# Edits to an antibody Fv against a DUF1844 domain-containing protein

The target is a DUF1844 domain-containing protein from a Planctomycetota bacterium: MPEDAQAKAAPEKEPPAGEEEKEMSFEEAVETPEAKFTILVSSLATQVLVSLGQIENPLSKKKEVDLKSARFSIDLLQMLSDKTRGNLTDIEKRYLDGVLYRLRMGYVEASK

The starting Fv, with heavy and light chains each numbered sequentially, is: VH: EVQLVESGGGLVQPGGSLRLSCAASGFKIEDDDMVWVRQAPGKGLEWVAFIFPVGNLKYYADTMKGRFTISRDNSKNTLYLQMNSLRAEDTAVYYCTREYGPNPDESVWGQGTLVTVSS VL: DIQMTQSPSSLSASVGDRVTITCSASSSVSDVYWYQQKPGKSPKPWIYRTSNLASGVPSRFSGSGSGTDFTLTISSLQPEDFATYYCQHVSGSTWTFGQGTKVEIK

This is the structural model for those sequences.
Amino acid sequence: MPEDAQAKAAPEKEPPAGEEEKEMSFEEAVETPEAKFTILVSSLATQVLVSLGQIENPLSKKKEVDLKSARFSIDLLQMLSDKTRGNLTDIEKRYLDGVLYRLRMGYVEASK
Amino acid sequence: EVQLVESGGGLVQPGGSLRLSCAASGFKIEDDDMVWVRQAPGKGLEWVAFIFPVGNLKYYADTMKGRFTISRDNSKNTLYLQMNSLRAEDTAVYYCTREYGPNPDESVWGQGTLVTVSS
Amino acid sequence: DIQMTQSPSSLSASVGDRVTITCSASSSVSDVYWYQQKPGKSPKPWIYRTSNLASGVPSRFSGSGSGTDFTLTISSLQPEDFATYYCQHVSGSTWTFGQGTKVEIK
Repeated sequence: MPEDAQAKAAPEKEPPAGEEEKEMSFEEAVETPEAKFTILVSSLATQVLVSLGQIENPLSKKKEVDLKSARFSIDLLQMLSDKTRGNLTDIEKRYLDGVLYRLRMGYVEASK
Repeated sequence: EVQLVESGGGLVQPGGSLRLSCAASGFKIEDDDMVWVRQAPGKGLEWVAFIFPVGNLKYYADTMKGRFTISRDNSKNTLYLQMNSLRAEDTAVYYCTREYGPNPDESVWGQGTLVTVSS
Repeated sequence: DIQMTQSPSSLSASVGDRVTITCSASSSVSDVYWYQQKPGKSPKPWIYRTSNLASGVPSRFSGSGSGTDFTLTISSLQPEDFATYYCQHVSGSTWTFGQGTKVEIK
């Protein structure tokens, strides 16, 4: 059964620089970036920004304020802060604290 | 030893294009929100663009929409600003900076790069 | 959108003078930030969250205010304080700067 010899994983490796991002194999082309804490935080932060009307809602294509959803997503970030206490790098903690501060200020201002 | 160094400024004609670079050292730009701010000669500071660690999450000031693109290359630890359809009012020193959150001691600004849009 | 208006746009003062710069927001904001900028240099964070001095900022500087009206005060102006000062509002991911106040030697 020599079937797997023709489909070796070698062609799916990282491409040479500059030109190969689009010419990579399908598997390489859909390679996800390294999961990072700051990616999770920034994704939740975006949900808050949509709910604060600062960026367009991707479904409605409108900037709309939904304070209940904004509060919920801020509460998720706070829960993340609580659950990760003592386990974050200095960079991760700084980023999360900064995001929470900005989003809370945005929430207060949107509720006025 | 955290540093940001902008480059790529210069003289360009109206309607032209220019790409600015911001090389970071002492931290990874993939871990922070990055920002472009500009300052026209003799004028104040104006926010231009913001990019989140998730590289598809970007925002622009209304006056730049459709003409400017913020991006980054994490492998080169470098932030970019692609400027197209340049106008005289885009003449400015362009600064890159890192969002510092509640603690300004984490603040980092580059030295700026001058873009001049003139015939 | 929130707009930040500084007053005065410029001022001339002598060493030892008390200087006050104001920053007015178009609607109520929670906090403002202040930057100092000298000619040919990038801005430096100076006062954060209205009243807190950044590291290394002399105690002759103070910030105060709430709602729409905020101030930066220098109790006794020194030669190194001649610069342009900017207020800033940060809301979510949006940054809005005042137009600046230039402090010059008279």

Every structure here, and every judgment that an edit strengthens, weakens or preserves binding, is computed rather than measured.

## 1. Heavy D32W and light G92D

For heavy D32W with light G92D, predicted binding is far lower than for the starting design, which remains the reference. Heavy Asp32 in CDR-H1 forms a salt bridge with target Arg94, and light Gly92 in CDR-L3 hydrogen-bonds through its backbone to target Arg102. The mutant cannot be placed reliably on the target, so neither edit can be singled out.

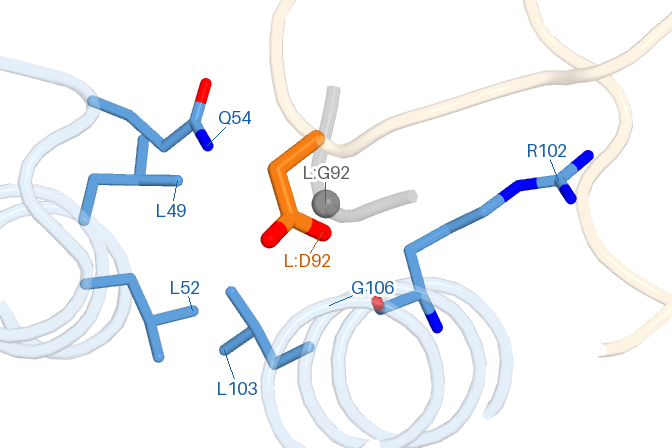
Light G92D is shown with the old residue in gray, the new in orange, and target residues including Leu49, Gln54 and Arg102 in blue. Only one of the repeated predictions is pictured each time, with dashes for its possible hydrogen bonds; the text counts only contacts that most of the models share.

## 2. Heavy D33S and light D31F

The mutant with heavy D33S and light D31F is predicted to bind far worse than the reference. Heavy Asp33 pairs with target Arg102 and hydrogen-bonds to target Tyr95, while light Asp31 in CDR-L1 hydrogen-bonds to target Tyr101. Serine lacks the charge and phenylalanine the polar group for these roles, a plausible cause, though no dependable complex emerges.

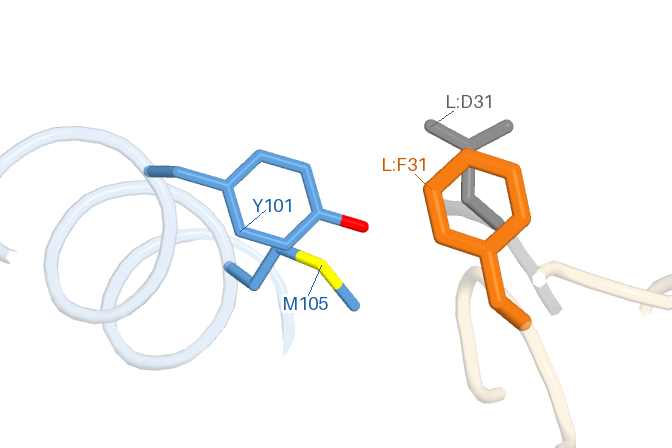
Light D31F is shown with target Tyr101 and Met105.

## 3. Heavy D32Y

Once heavy D32Y is in the sequence, expected affinity is about unchanged, and the edit is not kept. The salt bridge to target Arg94 gives way to a glancing contact with target Ile91 as the binder shifts. That bridge therefore appears dispensable.

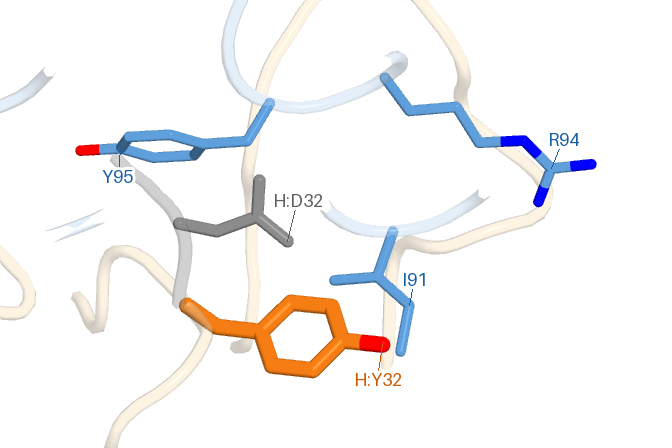
Heavy D32Y is shown with target Ile91, Arg94 and Tyr95.

## 4. Light D31N and G92S

For light D31N with G92S, predicted binding is far lower. Both edits are chemically modest, but they alter residues that hydrogen-bond to the adjacent target residues Tyr101 and Arg102. With no trustworthy bound structure for the mutant, the contacts cannot explain the size of the drop.

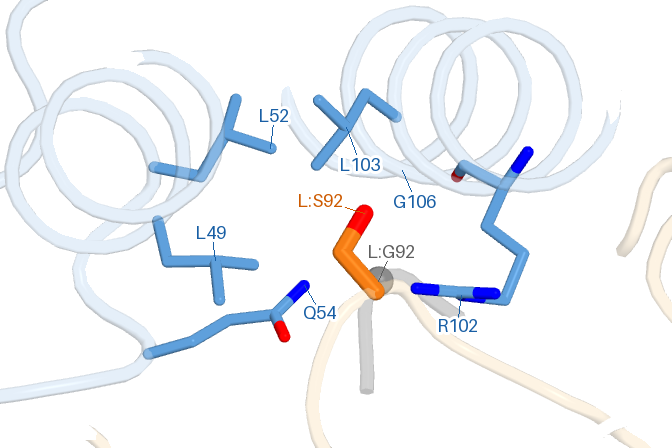
Light G92S is overlaid on the reference pose, with target Leu49, Gln54 and Arg102.

## 5. Light D31Y and G92F

The mutant with light D31Y and G92F is modelled as a far worse binder than the reference. The same partners of target Tyr101 and Arg102 now become aromatic, and the binding mode is again uncertain. Every mutant lacking light Asp31 so far fares badly, but each carries a second edit that could be responsible.

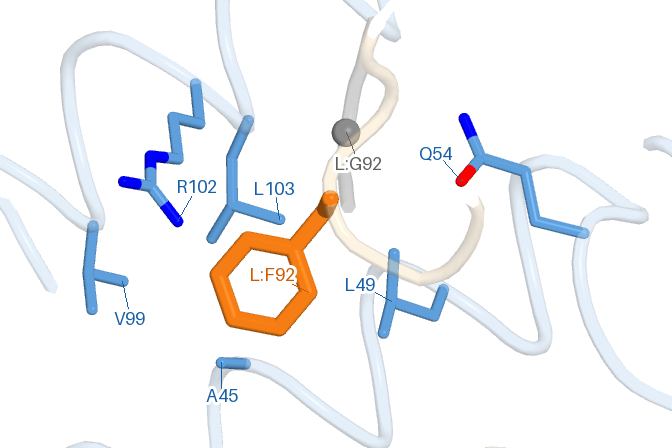
Light G92F is shown with target Leu49, Gln54, Arg102 and Leu103.

## 6. Heavy G101L and E106N

Once heavy G101L and E106N are in CDR-H3, expected affinity is higher, and this mutant becomes the reference. Heavy Gly101 only grazes target Gly98, whereas leucine lies against target Tyr101 and Arg102. Heavy Asn106 still touches target Arg94 but gives up the glutamate's salt bridge. Nearby, heavy Tyr100 and Pro102 settle onto target Gly98, whose lack of a side chain allows close approach. Added packing plausibly outweighs the lost charge pair, although neither edit is tested alone.

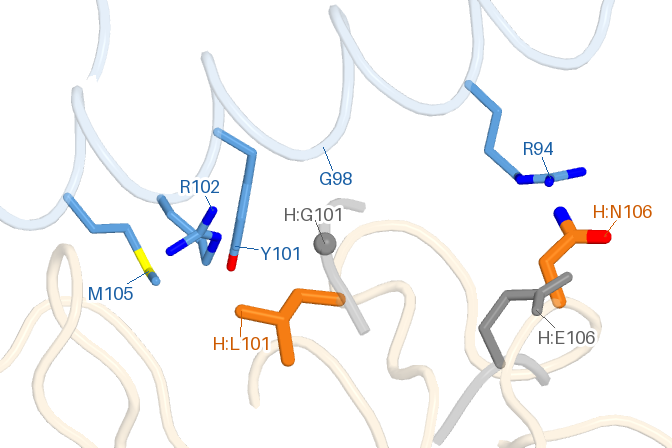
Heavy G101L and E106N are shown with target Arg94, Gly98, Tyr101 and Arg102.

## 7. Heavy P53G and light R49Q

For heavy P53G with light R49Q, predicted binding is lower. Heavy Pro53 in CDR-H2 rests on target Thr38 and Tyr95, whereas glycine merely brushes the tyrosine, which also loses its hydrogen bond to heavy Asp33. Light residue 49 contacts target Tyr101 as either arginine or glutamine. The contacts suggest a looser fit around target Tyr95, without excluding a cost from the light-chain edit.

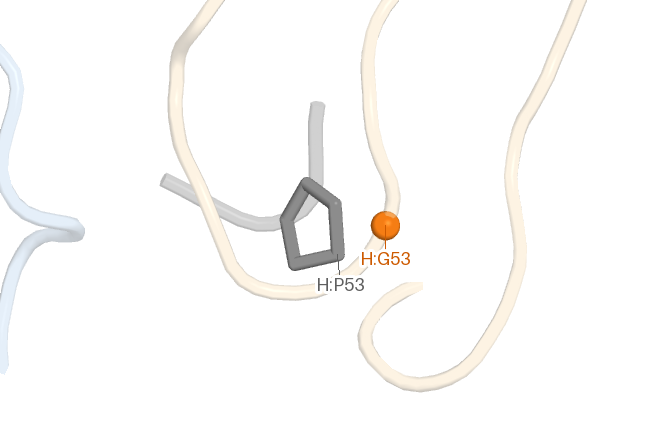
Heavy P53G is shown with the reference binder overlaid on the new pose.

## 8. Heavy Y100W and light H89N

The mutant with heavy Y100W and light H89N is predicted to bind about as well as the reference, which is retained. Heavy Tyr100 lies on target Arg94 and Gly98, and light His89 hydrogen-bonds to target Glu109; neither replacement holds a lasting contact. The binder shifts, however, and heavy Glu99 gains a salt bridge to target Arg102, which may compensate.

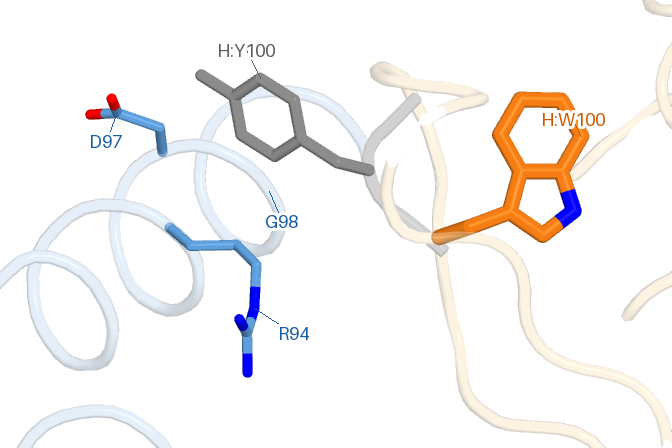
Heavy Y100W is shown with target Arg94, Asp97 and Gly98.

## 9. Heavy P53K and L57Q

Once heavy P53K and L57Q are in CDR-H2, expected affinity is far higher, and both edits are carried forward. Heavy Lys53 keeps proline's contact with target Tyr95 and trades target Thr38 for Val99, presumably using its long aliphatic stem. Heavy residue 57 moves from target Thr46 to Ile55.

In the shifted pose, heavy Phe52 gains target Arg102 and Leu103, and heavy Val54 gains target Ala45, while heavy Asp33 leaves target Tyr95. The loop seems better seated on the nonpolar faces of the helices, an effect that belongs to the pair of edits.

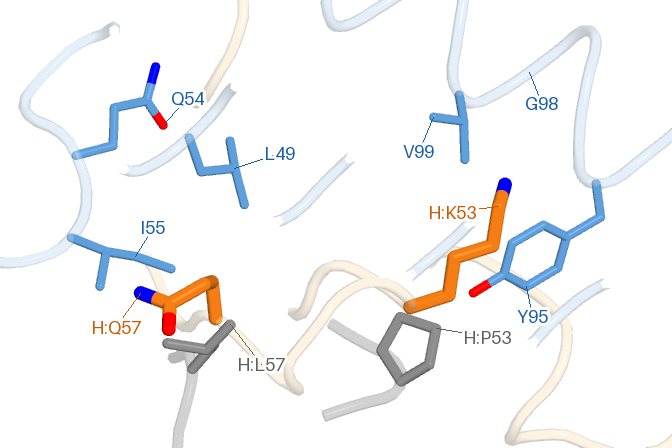
Heavy P53K and L57Q are shown with target Ile55, Tyr95 and Val99, the earlier binder overlaid on the new pose.

## 10. Heavy L101S and light S91G

For heavy L101S with light S91G, predicted binding is steady, and the reference stands. Serine preserves leucine's contact with target Tyr101, and light residue 91 goes from marginal contacts to a backbone hydrogen bond with target Arg102. Light Ser30 and Tyr33 gain packing while heavy Tyr100 loses its hold on target Arg94 and Gly98, so gains and losses may cancel.

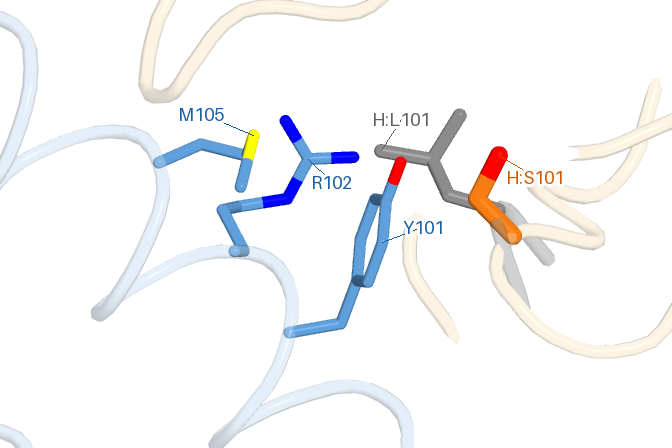
Heavy L101S is shown with target Tyr101, Arg102 and Met105.

## 11. Heavy F52V

The heavy F52V mutant is predicted to be a far worse binder than the reference. The phenylalanine spans target Leu49, Arg102 and Leu103, whereas valine makes no consistent contact. The binder moves, and heavy Val54 loses target Thr46. This single edit suggests that hydrophobicity is insufficient here without the reach and broad face of the ring.

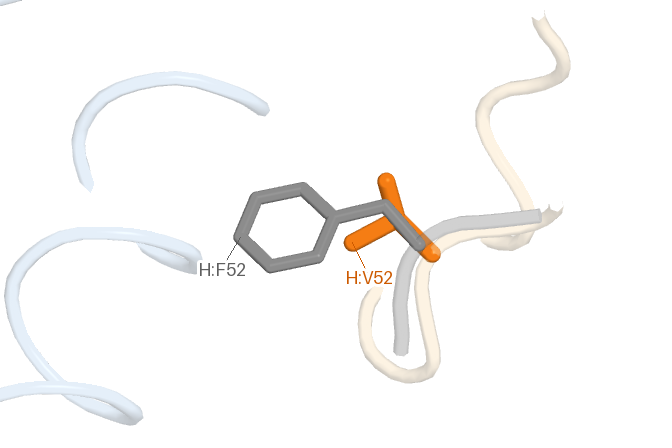
Heavy F52V is shown with the reference binder superposed on the new pose.

## 12. Heavy K53M and Y100D

Once heavy K53M and Y100D are in place, expected affinity is far lower. Methionine keeps lysine's contacts with target Tyr95 and Val99 and adds target Gly98. Heavy Asp100 still touches target Arg94 but lacks tyrosine's hydrogen bond to that residue's backbone and its packing on target Gly98. The visible losses lie at heavy position 100, yet mutants 8 and 10 tolerate similar ones, so the more negative charge from both edits may matter.

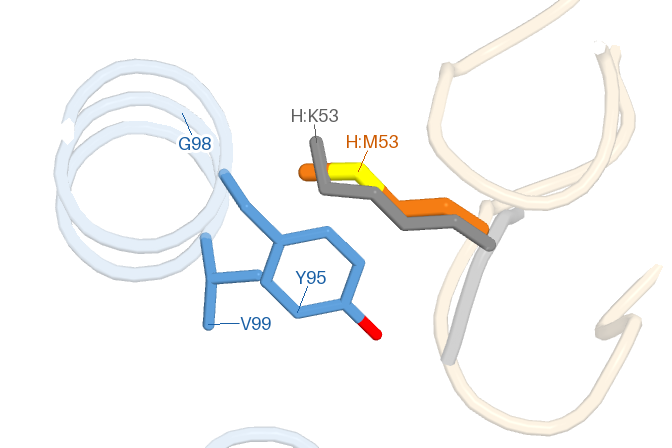
Heavy K53M is shown with target Tyr95, Gly98 and Val99.

## 13. Heavy V54T and light S91D

For heavy V54T with light S91D, predicted binding is far lower. Heavy Val54 sits against target Ala45, Thr46 and Leu49, while light Ser91 skims target Arg102, Met105 and Glu109. A hydroxyl on the largely nonpolar patch, or a carboxylate near the target glutamate, could be costly, but the mutant's placement is too uncertain to tell.

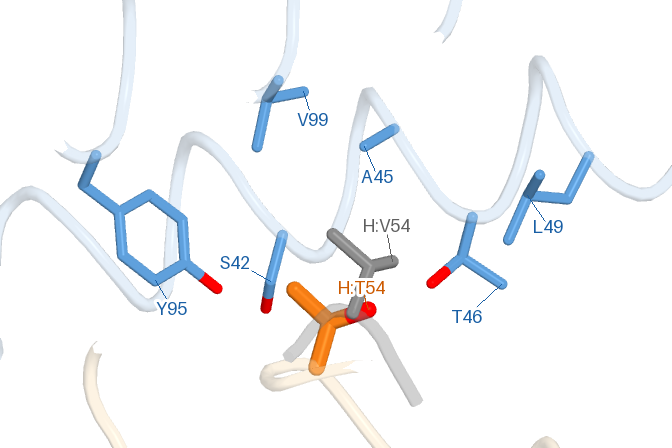
Heavy V54T is overlaid on the reference pose, with target Ala45, Thr46 and Leu49.

## 14. Heavy V54R and light S93E

The mutant with heavy V54R and light S93E is modelled as a far worse binder than the reference. Arginine brings bulk and charge to the site where valine meets target Ala45 and Leu49, and glutamate replaces a serine in faint contact with target Gln54 and Arg102. No reliable complex results. A need for a compact, nonpolar heavy residue 54 would fit both this mutant and the previous one.

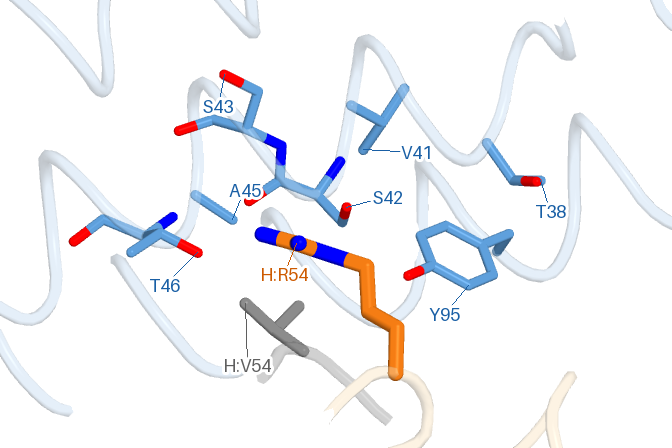
Heavy V54R is overlaid on the reference pose, with target Ser42, Ala45 and Thr46.

## 15. Heavy E30I

Once heavy E30I is in CDR-H1, expected affinity is essentially unchanged, and the edit is not adopted. The glutamate forms a salt bridge with target Lys36, while isoleucine finds no stable partner in a shifted pose. This charge pair with a target loop appears to contribute little, as is common for bridges exposed to water.

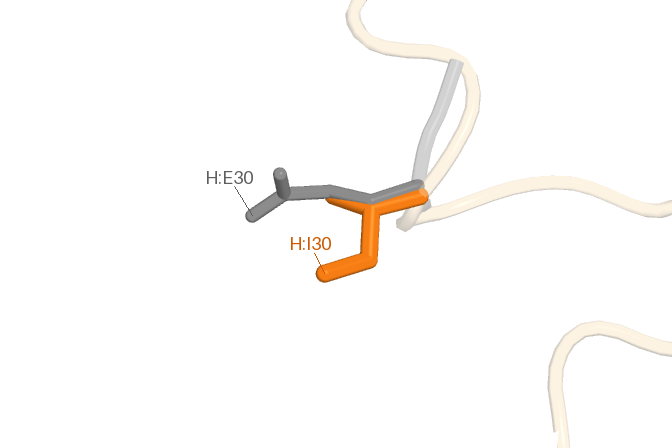
Heavy E30I is shown with the reference binder overlaid on the new pose.

## 16. Heavy D31F and D33N

For heavy D31F with D33N, predicted binding is far lower. In the reference, heavy Asp31 touches target Ile91 and heavy Asp33 pairs with target Arg102; the mutant has no well-defined binding mode. As in mutant 2, neutralizing heavy Asp33 is a plausible cause, though the accompanying phenylalanine may contribute.

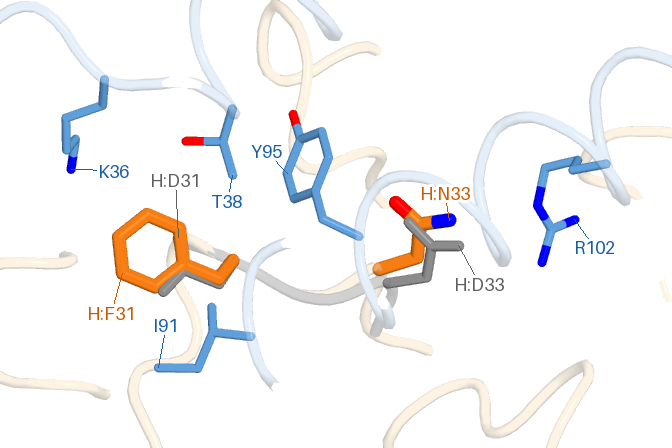
Heavy D31F and D33N are overlaid on the reference pose, with target Ile91, Tyr95 and Arg102.

## 17. Light G92F

The light G92F mutant is predicted to be a better binder than the reference, and replaces it. Phenylalanine keeps glycine's backbone hydrogen bonds to target Arg102 and Glu109 and adds packing against target Leu49, Gln54, Arg102 and Gly106. Light Ser91 also gains a backbone hydrogen bond to target Arg102. The ring apparently fills space that glycine leaves empty.

The same edit occurs in mutant 5, whose poor result may therefore reflect light D31Y or the earlier heavy chain and its different pose.

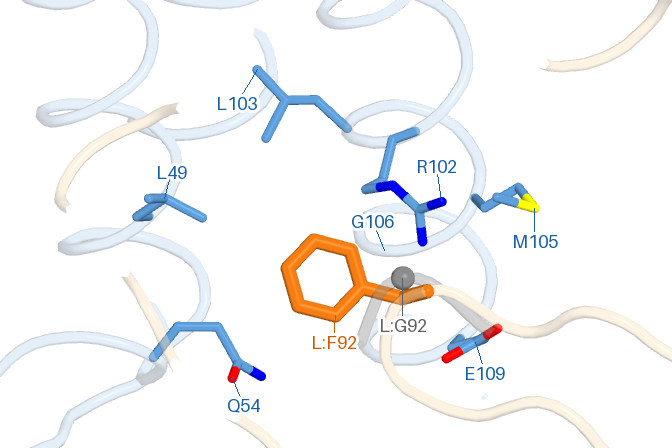
Light G92F is shown with target Leu49, Gln54, Arg102, Gly106 and Glu109.

## 18. Heavy G55L

Once heavy G55L is in CDR-H2, expected affinity is about the same, and the reference is kept. Glycine has no persistent contact, whereas leucine touches target Met24, Ala29 and Thr46 and forms a main-chain hydrogen bond with the methionine. As the pose shifts, heavy Arg72 and Asn74 engage target Glu21, and heavy Val54 loses target Ser42. The extra contacts bring no clear gain, perhaps because this N-terminal stretch of the target is costly to immobilize.

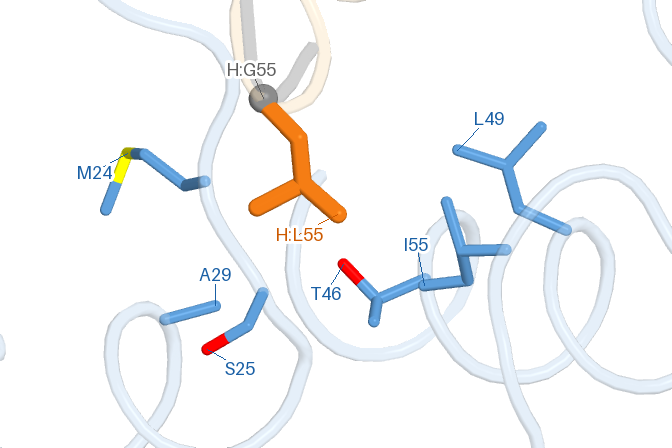
Heavy G55L is shown with target Met24, Ala29 and Thr46, the reference binder overlaid on the new pose.

## Final design

The best design is mutant 17, which carries heavy P53K, L57Q, G101L and E106N with light G92F. Its interface is confidently modelled, and it is predicted to bind far better than the starting Fv.

Its sequence is: VH: EVQLVESGGGLVQPGGSLRLSCAASGFKIEDDDMVWVRQAPGKGLEWVAFIFKVGNQKYYADTMKGRFTISRDNSKNTLYLQMNSLRAEDTAVYYCTREYLPNPDNSVWGQGTLVTVSS VL: DIQMTQSPSSLSASVGDRVTITCSASSSVSDVYWYQQKPGKSPKPWIYRTSNLASGVPSRFSGSGSGTDFTLTISSLQPEDFATYYCQHVSFSTWTFGQGTKVEIK

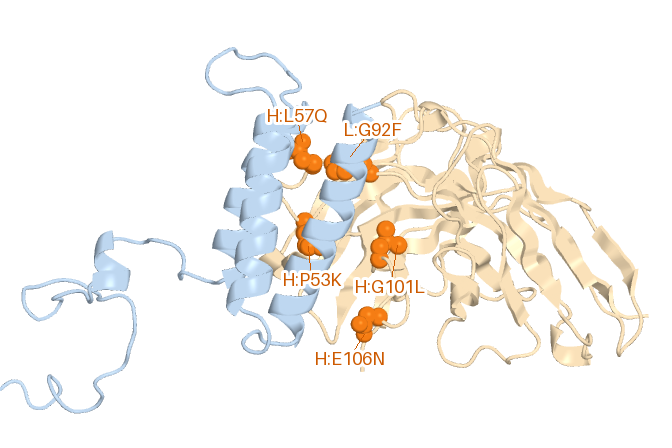
The final complex is shown with the target in pale blue, the binder in pale orange and side chains that differ from the start as orange spheres.

## What the target wants from a binder

The predictions favor a binder that surrounds target Arg102 with both charge and packing. Heavy Asp33 and Glu99 supply salt bridges, heavy Phe50, heavy Phe52 and light Phe92 supply rings, and the CDR-L3 backbone adds hydrogen bonds. Single edits give the firmest support to phenylalanine at heavy 52 and light 92, both of which also reach target Leu49.

Paired edits suggest a compact nonpolar residue at heavy 54 against target Ala45 and Leu49, lysine at heavy 53 on target Tyr95 together with glutamine at heavy 57 on target Ile55, and CDR-H3 packing along target Arg94 and Tyr101. Leucine at heavy 101 with asparagine at heavy 106 suits that last surface, although serine at heavy 101 is tolerated alongside light S91G.

The predictions disfavor shrinking heavy Phe52. Less certainly, they disfavor neutralizing heavy Asp33, replacing light Asp31, making heavy 54 polar, and adding acids at heavy 100 or light 91 to 93. The salt bridges from heavy Glu30 and Asp32 each appear expendable, and reaching toward the target's N-terminal region offers no clear predicted benefit.